# Fitting an antibody to a DUF371 protein

How can an antibody hold a surface where exposed hydrophobic side chains lie among acids and bases? It must cover the greasy patches while leaving nearby polar groups a partner or access to water. The target here is a DUF371 domain-containing protein from a Candidatus Woesearchaeota archaeon.

Target sequence: MRFSFNCYGHENVLSRHRNTIEFTKDKELSKDGDCIIGVNADFDSRKLIAFVDNVERIKIVMKVEDLTEEFFAQINKDFNDSHEIVFRITEFKSFRTLGIKATKAAKDIDKELVEKMKNPDAKMNVIFEAVE

Starting antibody Fv: VH: QVQLQQSDAELVKPGASVKISCKASGYISTPYYMHWVKQKPEQGLEWIGYIDMDKGSTKYNEKFKGKATLTADKSSSTAYMQLNSLTSEDSAVYFCKMTWLNYWGQGTTLTVSS VL: DIVMTQSQKFMSTSLGNRVSVTCKASQNVVRFIAWFQQKPGQSPKTLIYSVSSRASGVPDRFTGSGSGTDFTLTINNVQSEDLAEYFCQQDLGNLLTFGGGTKLEIK

In silico complex, binder last:
């Protein structure tokens, strides 16, 4: 059981945040947004919310060209946002938090992948896979 | 405990503008949206829009685009709704509502004199 | 837009009885439904959120149930202070719509 979407790079992608990873539908990104790894995300929020309704844990796969990064998170069943997807290594939750107890934060993402995401034309395929 | 305190009732003339405030007090540990809701007698509740109290971004019900403008002062935890070009159809009670914790303000009655 | 329908606009009951207020969504709202109580001249008060979670300070005689598109607020052992109007609300994706309301009378 899988859910997927695309997002894009931005010159201000830093991916340095110690606790979170974020995907956003916003087109703009300042350097203060150091948890964001992709912008212009094209996920359908209602389909995403329906996908996670019966899911406890997911594997997150991020693909850019020939590079792949992976991590795991527990689903926050109270996730309910139309613009942002946030993963946190802690148990802290907000309405934007899709996953908690994530196995990686933004600072842990493969630096070669992060470098490619500084190009606004870079396209990242993001895949959520349900894990038993 | 969170409380939402709205500004006092307003009596205004047609064509004027009004700005209604909603101040959140108490401990709020998460980002949240502040929603605005209109209630006319016997017409139920209508969603106007929200403002992200952290980022300042807004979303409006299409019916209220051009009528309502939502702003926020993050440092004082206060949301504002400005209503423009007032008519008698704007006479209503207006509520602020916090999304995550489901708290409601006490309401602000707007009367547009005809 | 997701339309929320409360087909019963008025309900009448006696003290101690059990009543059920229904709400139907035009689309699957997953679990993103809440119930509010509003007494005349007052702001709405949250009773139930996430289908069945009771808000702080709400008596356990208020219960919520349902899934997908069909939801119910049940009031057990109705008390005189339960005279009010009851609204459902969906907030899937933080876009809000409300049911038309059900006025509860105590005869």
């Amino acid at each position: 059981m899988r859910f997927s979407f695309n997002c894009y790079g931005h010159e201000n992608v830093l991916s340095r945040h110690r606790n979170t990873i974020e995907f956003t539908k916003d087109k703009e990104l300042s350097k203060d947004g150091d948890c964001i790894i992709g912008v212009n995300a094209d996920f359908d929020s209602r389909k995403l919310i329906a996908f996670v309704d019966n899911v406890e844990r997911i594997k997150i796969v991020m693909k850019v060209e020939d590079l792949t990064e992976e991590f795991f998170a527990q689903i926050n069943k109270d996730f309910n946002d139309s613009h942002e997807i946030v993963f946190r290594i802690t148990e802290f939750k907000s309405f934007r938090t899709l996953g908690i107890k994530a196995t990686k934060a933004a600072k842990d993402i493969d630096k070669e992948l992060v470098e490619k995401m500084k190009n606004p034309d870079a396209k990242m395929n993001v895949i959520f896979e349900a894990v038993e | 405990q969170v409380q939402l305190q709205q500004s006092d009732a307003e009596l205004v003339k047609p064509g004027a503008s009004v700005k209604i405030s909603c101040k959140a007090s108490g401990y709020i540990s998460t980002p949240y949206y502040m929603h605005w809701v209109k209630q006319k007698p016997e017409q139920g509740l209508e969603w106007i829009g929200y403002i992200d109290m952290d980022k300042g971004s807004t979303k409006y019900n299409e019916k209220f685009k051009g009528k309502a403008t939502l702003t926020a002062d993050k440092s004082s935890s206060t949301a504002y709704m400005q209503l423009n070009s007032l008519t008698s159809e704007d006479s209503a009670v207006y509520f602020c509502k916090m999304t995550w914790l489901n708290y409601w303000g006490q309401g602000t009655t707007l009367t547009v004199s005809s | 837009d997701i339309v929320m329908t409360q087909s019963q606009k008025f309900m009448s009951t006696s003290l101690g009885n059990r009543v059920s207020v229904t709400c139907k969504a035009s689309q699957n709202v997953v679990r993103f439904i809440a119930w509010f109580q509003q007494k005349p001249g007052q702001s709405p008060k949250t009773l139930i959120y996430s289908v069945s979670s009771r808000a702080s300070g709400v008596p356990d005689r208020f219960t919520g149930s349902g899934s997908g598109t069909d939801f119910t607020l049940t009031i057990n052992n109705v008390q005189s202070e339960d005279l009010a109007e009851y609204f459902c609300q969906q907030d899937l994706g933080n876009l809000l719509t409300f049911g038309g309301g059900t006025k509860l009378e105590i005869k």

Numbering is sequential along each chain. Antibody residues are marked heavy or light; all others belong to the target. Every structure and binding change here is a computed prediction, not an observation. Each step is compared with the working design, the best so far.

## Step 1: CDR-H3

Problem: Would heavy p.Trp100Thr loosen the antibody's grip?

Solution: No, the predicted grip stays about the same. Tryptophan rests against Asp78, Ser94 and Phe95, whereas the small threonine makes no lasting contact. New light-chain contacts with Ser82 may compensate, or the ring may contribute little. Tryptophan stays.

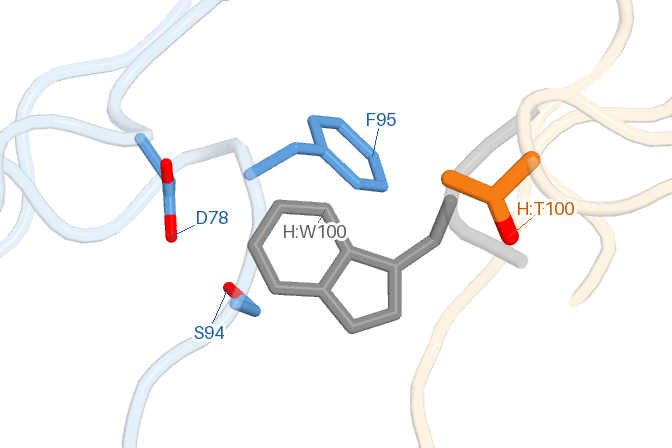
Heavy p.Trp100Thr near Asp78, Ser94 and Phe95, with the old side chain gray, the new one orange and the target blue. Here and below, any dashes link polar atoms that lie close in one sampled model; some don't hold up in repeat predictions, and the text doesn't count them.

## Step 2: CDR-H3

Problem: In which direction does heavy p.Trp100His push binding?

Solution: Predicted binding hardly moves. The smaller ring keeps Phe95 but gives up Asp78 and Ser94, suggesting that those contacts are dispensable. The working design is unchanged.

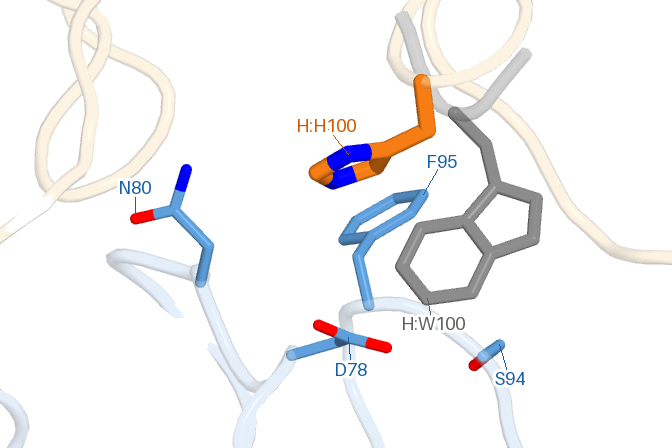
Heavy p.Trp100His with Asp78, Asn80, Ser94 and Phe95.

## Step 3: CDR-H1 and CDR-L3

Problem: Is heavy p.Pro31Leu with light p.Leu92Arg worth synthesizing for tighter binding?

Solution: No, it is predicted to bind far worse, and both are dropped. Originally the proline meets Ser94, and the leucine lies against Arg46 and Ile49. The variant cannot be placed reliably on the target. Arginine might repel Arg46, or losing proline might loosen its loop, but neither substitution can be blamed alone.

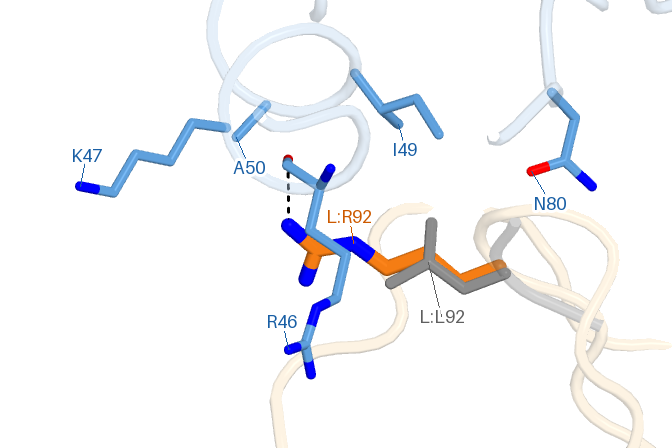
Light p.Leu92Arg with Arg46, Lys47, Ile49, Ala50 and Asn80.

## Step 4: CDR-H1 and CDR-L1

Problem: Does heavy p.Ser29Leu with light p.Val30His improve or worsen binding?

Solution: Neither; the pair looks neutral in the prediction. Heavy position 29 only grazes Phe92 either way. Histidine keeps valine's helix contacts, Ile49 and Asp53, while adding Ala50 and a hydrogen bond to Asp53. These additions bring no clear net benefit, and neither substitution is kept.

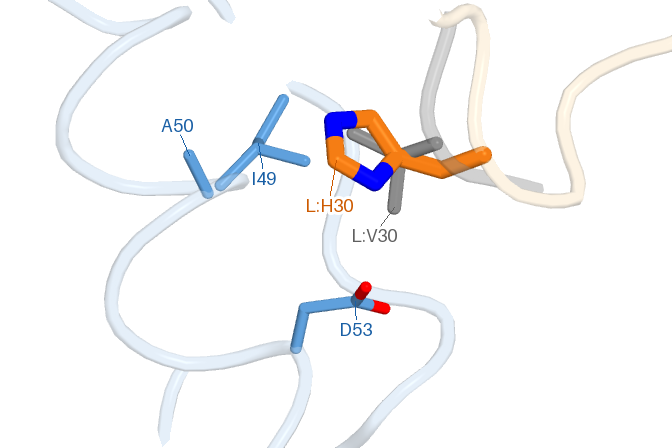
Light p.Val30His with Ile49, Ala50 and Asp53.

## Step 5: CDR-H2

Problem: Would heavy p.Asp54Glu weaken the hold on the target?

Solution: No, the modelled hold is much the same. Aspartate scarcely reaches Arg96, while the longer glutamate forms a salt bridge with it. Heavy Asp52 already pairs with that arginine, so another acid may add little. Aspartate stays.

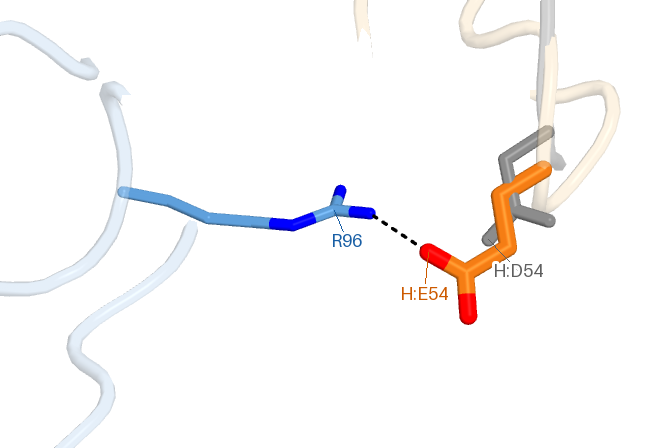
Heavy p.Asp54Glu with Arg96.

## Step 6: CDR-L3

Problem: Which way does light p.Asn94Gln move binding?

Solution: Upward, in the prediction. Glutamine preserves asparagine's hydrogen bond to the Asn80 backbone and also reaches Phe95. Nearby, light Gly93 gains a backbone hydrogen bond with Ser82. The extra methylene may let the amide hold its partner while the loop settles more favorably. This becomes the working design.

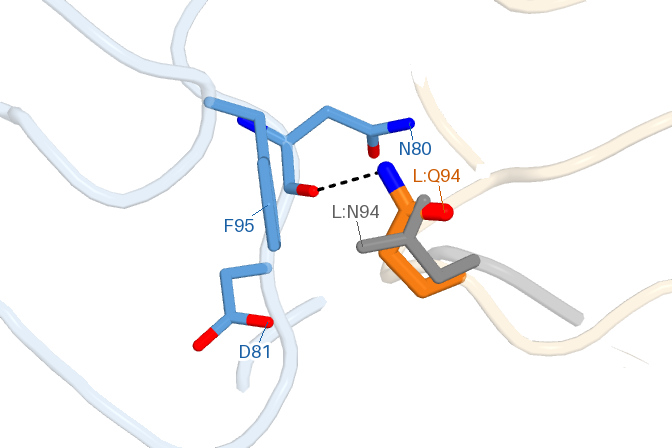
Light p.Asn94Gln with Asn80, Asp81 and Phe95.

## Step 7: CDR-H3

Problem: For tighter binding, is heavy p.Thr99Asn worth making?

Solution: Likely yes, since predicted binding improves. Both side chains lie against Phe95, so the local contacts do not explain the gain. Elsewhere, light Gln27 hydrogen-bonds to Arg46 and heavy Asp52 no longer crowds the like-charged Glu84, hinting at a small repositioning. The substitution is carried forward.

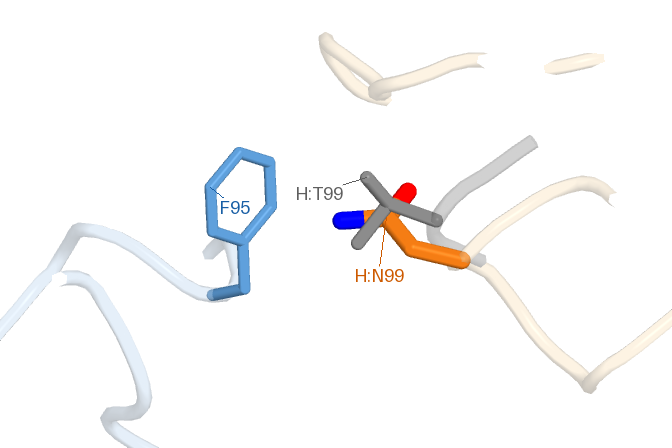
Heavy p.Thr99Asn with Phe95.

## Step 8: CDR-L3

Problem: Does light p.Leu92Ile help or hurt binding?

Solution: Neither, by prediction. Both isomers nestle against Arg46 and Ile49, so this patch seems to accept either hydrophobic shape. Leucine stays.

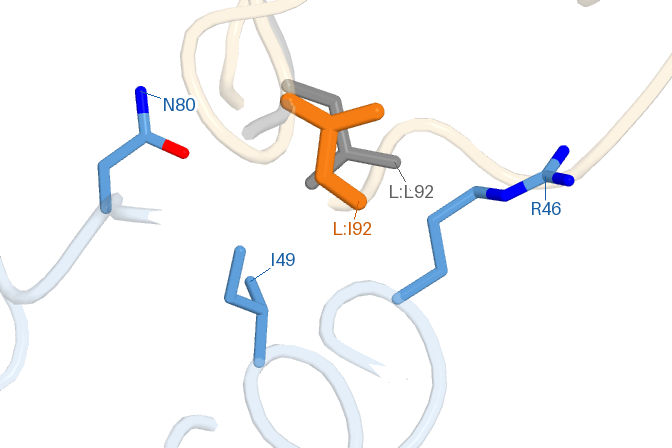
Light p.Leu92Ile with Arg46, Ile49 and Asn80.

## Step 9: CDR-H3

Problem: Would heavy p.Asn99Asp cost the antibody some grip?

Solution: Yes, its predicted grip loosens. Aspartate still touches Phe95, but light Arg31 loses a salt bridge to Asp78. Because the shape barely changes, charge is the likely cause: a carboxylate is costly to shield from water beside an aromatic ring. Asparagine stays.

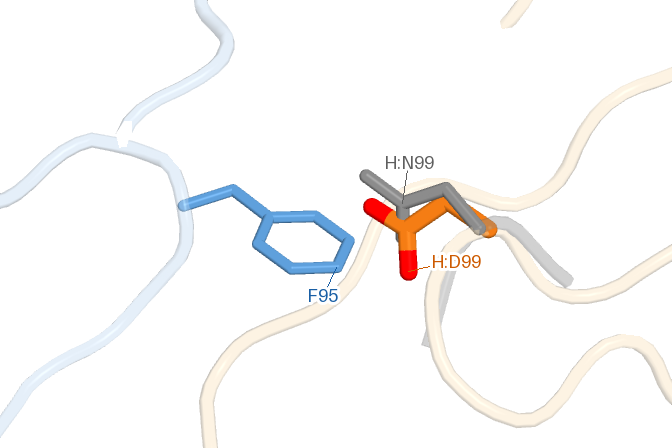
Heavy p.Asn99Asp with Phe95.

## Step 10: CDR-L3

Problem: In which direction does light p.Gly93Leu shift binding?

Solution: Predicted binding rises. Glycine offers backbone hydrogen bonds to Asn80 and Ser82. Leucine keeps the Asn80 bond and fits its side chain against Ser45, Arg46, Ile49 and Ser82. Filling this space between helix and loop probably outweighs the losses, which include light Gln94's contact with Phe95. Leucine joins the working design.

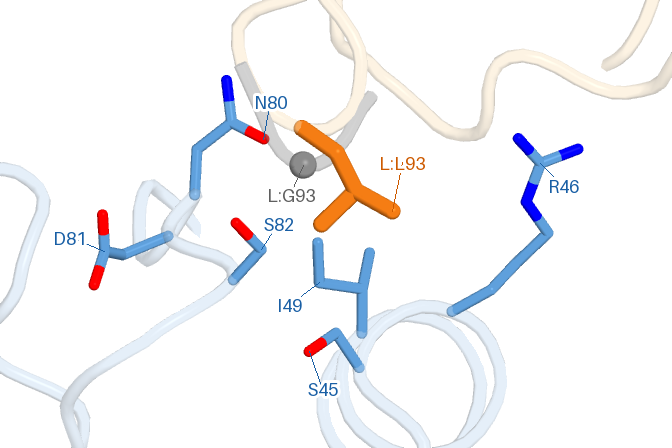
Light p.Gly93Leu with Ser45, Arg46, Ile49, Asn80, Asp81 and Ser82.

## Step 11: CDR-H3

Problem: Does heavy p.Trp100Arg merit synthesis as a tighter binder?

Solution: No, it is expected to bind worse. Tryptophan here touches Ser94 and Phe95. Arginine keeps Phe95 and forms a salt bridge with Asp78, but light Arg31 loses its contact with Lys77, and light Phe32 with Asp78. Since threonine and histidine are tolerated, the incoming charge and its disturbance of neighbors seem likelier causes than the missing ring. Tryptophan stays.

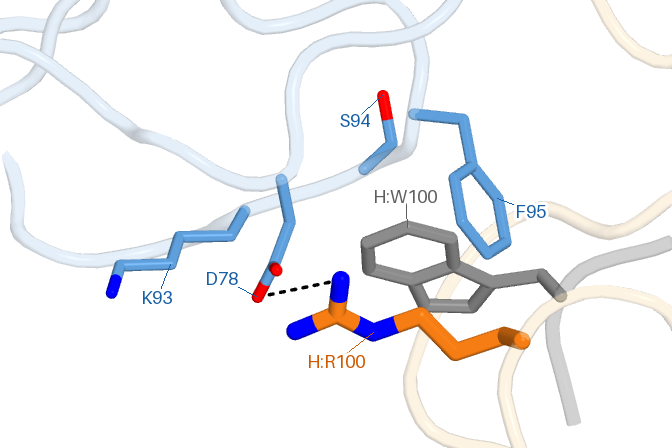
Heavy p.Trp100Arg with Asp78, Lys93, Ser94 and Phe95.

## Step 12: CDR-H1 and CDR-L1

Problem: Is binding better or worse with heavy p.Pro31Asp and light p.Val30Tyr together?

Solution: Better, as computed. Proline only brushes Phe95 and Arg96, whereas aspartate forms salt bridges with Arg88 and Arg96. Tyrosine extends valine's coverage of Ile49 and Asp53 to Ala50, and heavy Tyr50 gains a hydrogen bond to His83. Charge pairing and broader helix coverage could each help, but their shares cannot be separated. Both substitutions are kept.

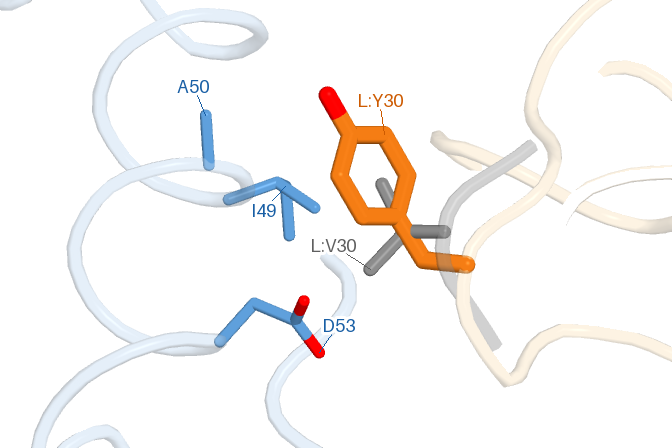
Light p.Val30Tyr with Ile49, Ala50 and Asp53.

## Step 13: CDR-H2

Problem: Would the heavy p.Asp52Glu variant lose grip?

Solution: Yes, the modelled grip weakens. Both acids pair with Arg96, but glutamate also comes close to Asp81, and the hydrogen bond from heavy Tyr50 to His83 disappears. The longer side chain probably carries its charge into a repulsive spot. Aspartate stays.

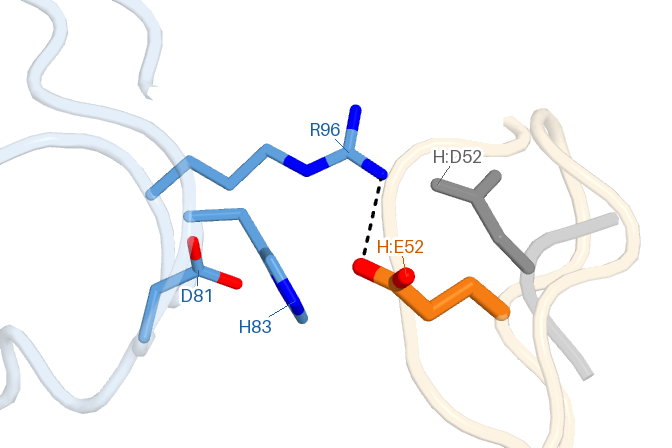
Heavy p.Asp52Glu with Asp81, His83 and Arg96.

## Step 14: CDR-H3

Problem: Where does heavy p.Trp100Tyr take binding?

Solution: Nowhere much, in the prediction. Tryptophan now lies along Lys93, Ser94 and Phe95, while tyrosine finds no stable partner. Again, these contacts appear to contribute little. The working design stands.

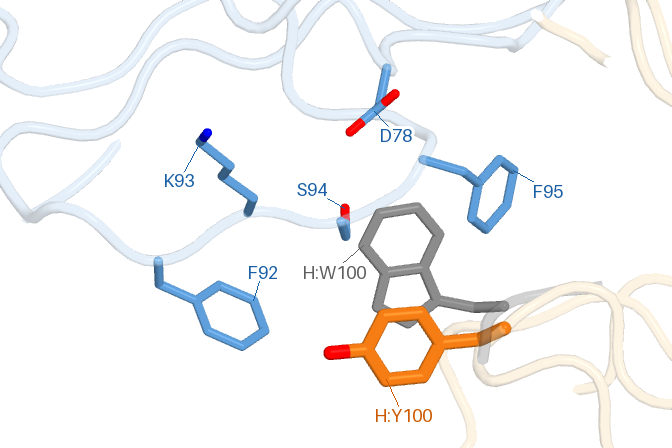
Heavy p.Trp100Tyr with Asp78, Phe92, Lys93, Ser94 and Phe95.

## Step 15: CDR-H1

Problem: Is heavy p.Tyr33Leu worth making to tighten binding?

Solution: Probably not; predicted binding looks unchanged. Leucine keeps the Phe95 contact but cannot make tyrosine's hydrogen bond to Asp81. That bond may be dispensable, or offset by gains such as a salt bridge from light Arg31 to Asp53. Tyrosine stays.

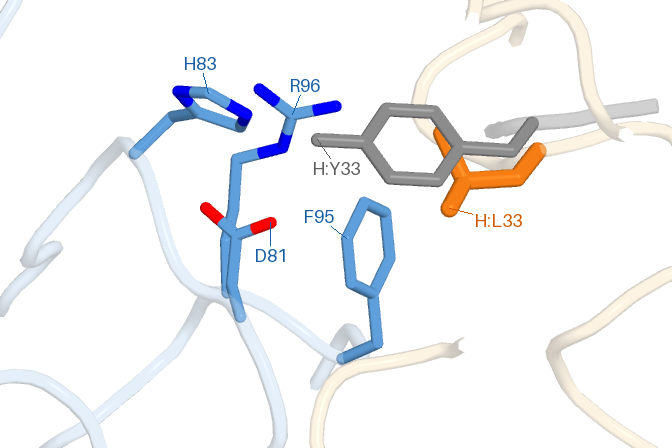
Heavy p.Tyr33Leu with Asp81, His83, Phe95 and Arg96.

## The resulting antibody

The best design comes from step 12 and carries heavy p.Pro31Asp and p.Thr99Asn with light p.Val30Tyr, p.Gly93Leu and p.Asn94Gln. It is predicted to bind far better than the start, with a confidently modelled interface.

Final sequence: VH: QVQLQQSDAELVKPGASVKISCKASGYISTDYYMHWVKQKPEQGLEWIGYIDMDKGSTKYNEKFKGKATLTADKSSSTAYMQLNSLTSEDSAVYFCKMNWLNYWGQGTTLTVSS VL: DIVMTQSQKFMSTSLGNRVSVTCKASQNVYRFIAWFQQKPGQSPKTLIYSVSSRASGVPDRFTGSGSGTDFTLTINNVQSEDLAEYFCQQDLLQLLTFGGGTKLEIK

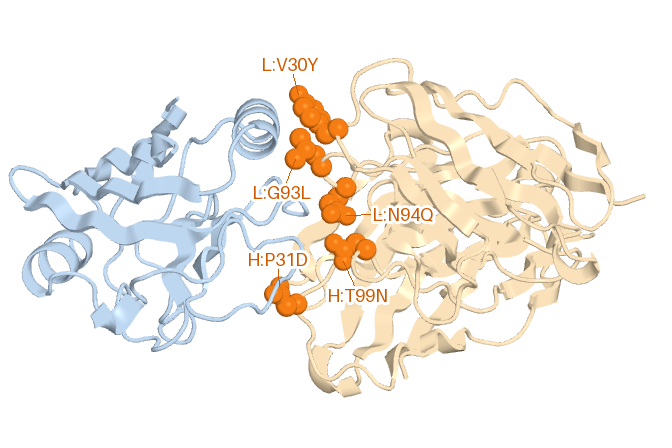
The final complex, with the target pale blue, the antibody pale orange and the changed side chains as orange spheres.

## What does this target want?

Against the helix around Ile49, the predictions favor hydrophobic coverage: leucine at light 93, and leucine or isoleucine at light 92. The Asn80 loop takes hydrogen bonds from the CDR-L3 backbone and from an amide at light 94, preferably glutamine.

Beside Phe95, they favor neutral asparagine at heavy 99, while heavy 33 accepts tyrosine or leucine and heavy 100 tolerates varied uncharged residues. Arg96 suits a short acid at heavy 52. Aspartate at heavy 31, pairing with Arg88 and Arg96, and tyrosine at light 30, covering the helix, are supported only together.

The predictions disfavor aspartate at heavy 99, arginine at heavy 100, glutamate at heavy 52 and, most strongly, leucine at heavy 31 combined with arginine at light 92. A new salt bridge alone does not ensure better predicted binding; the charge must also suit its neighbors.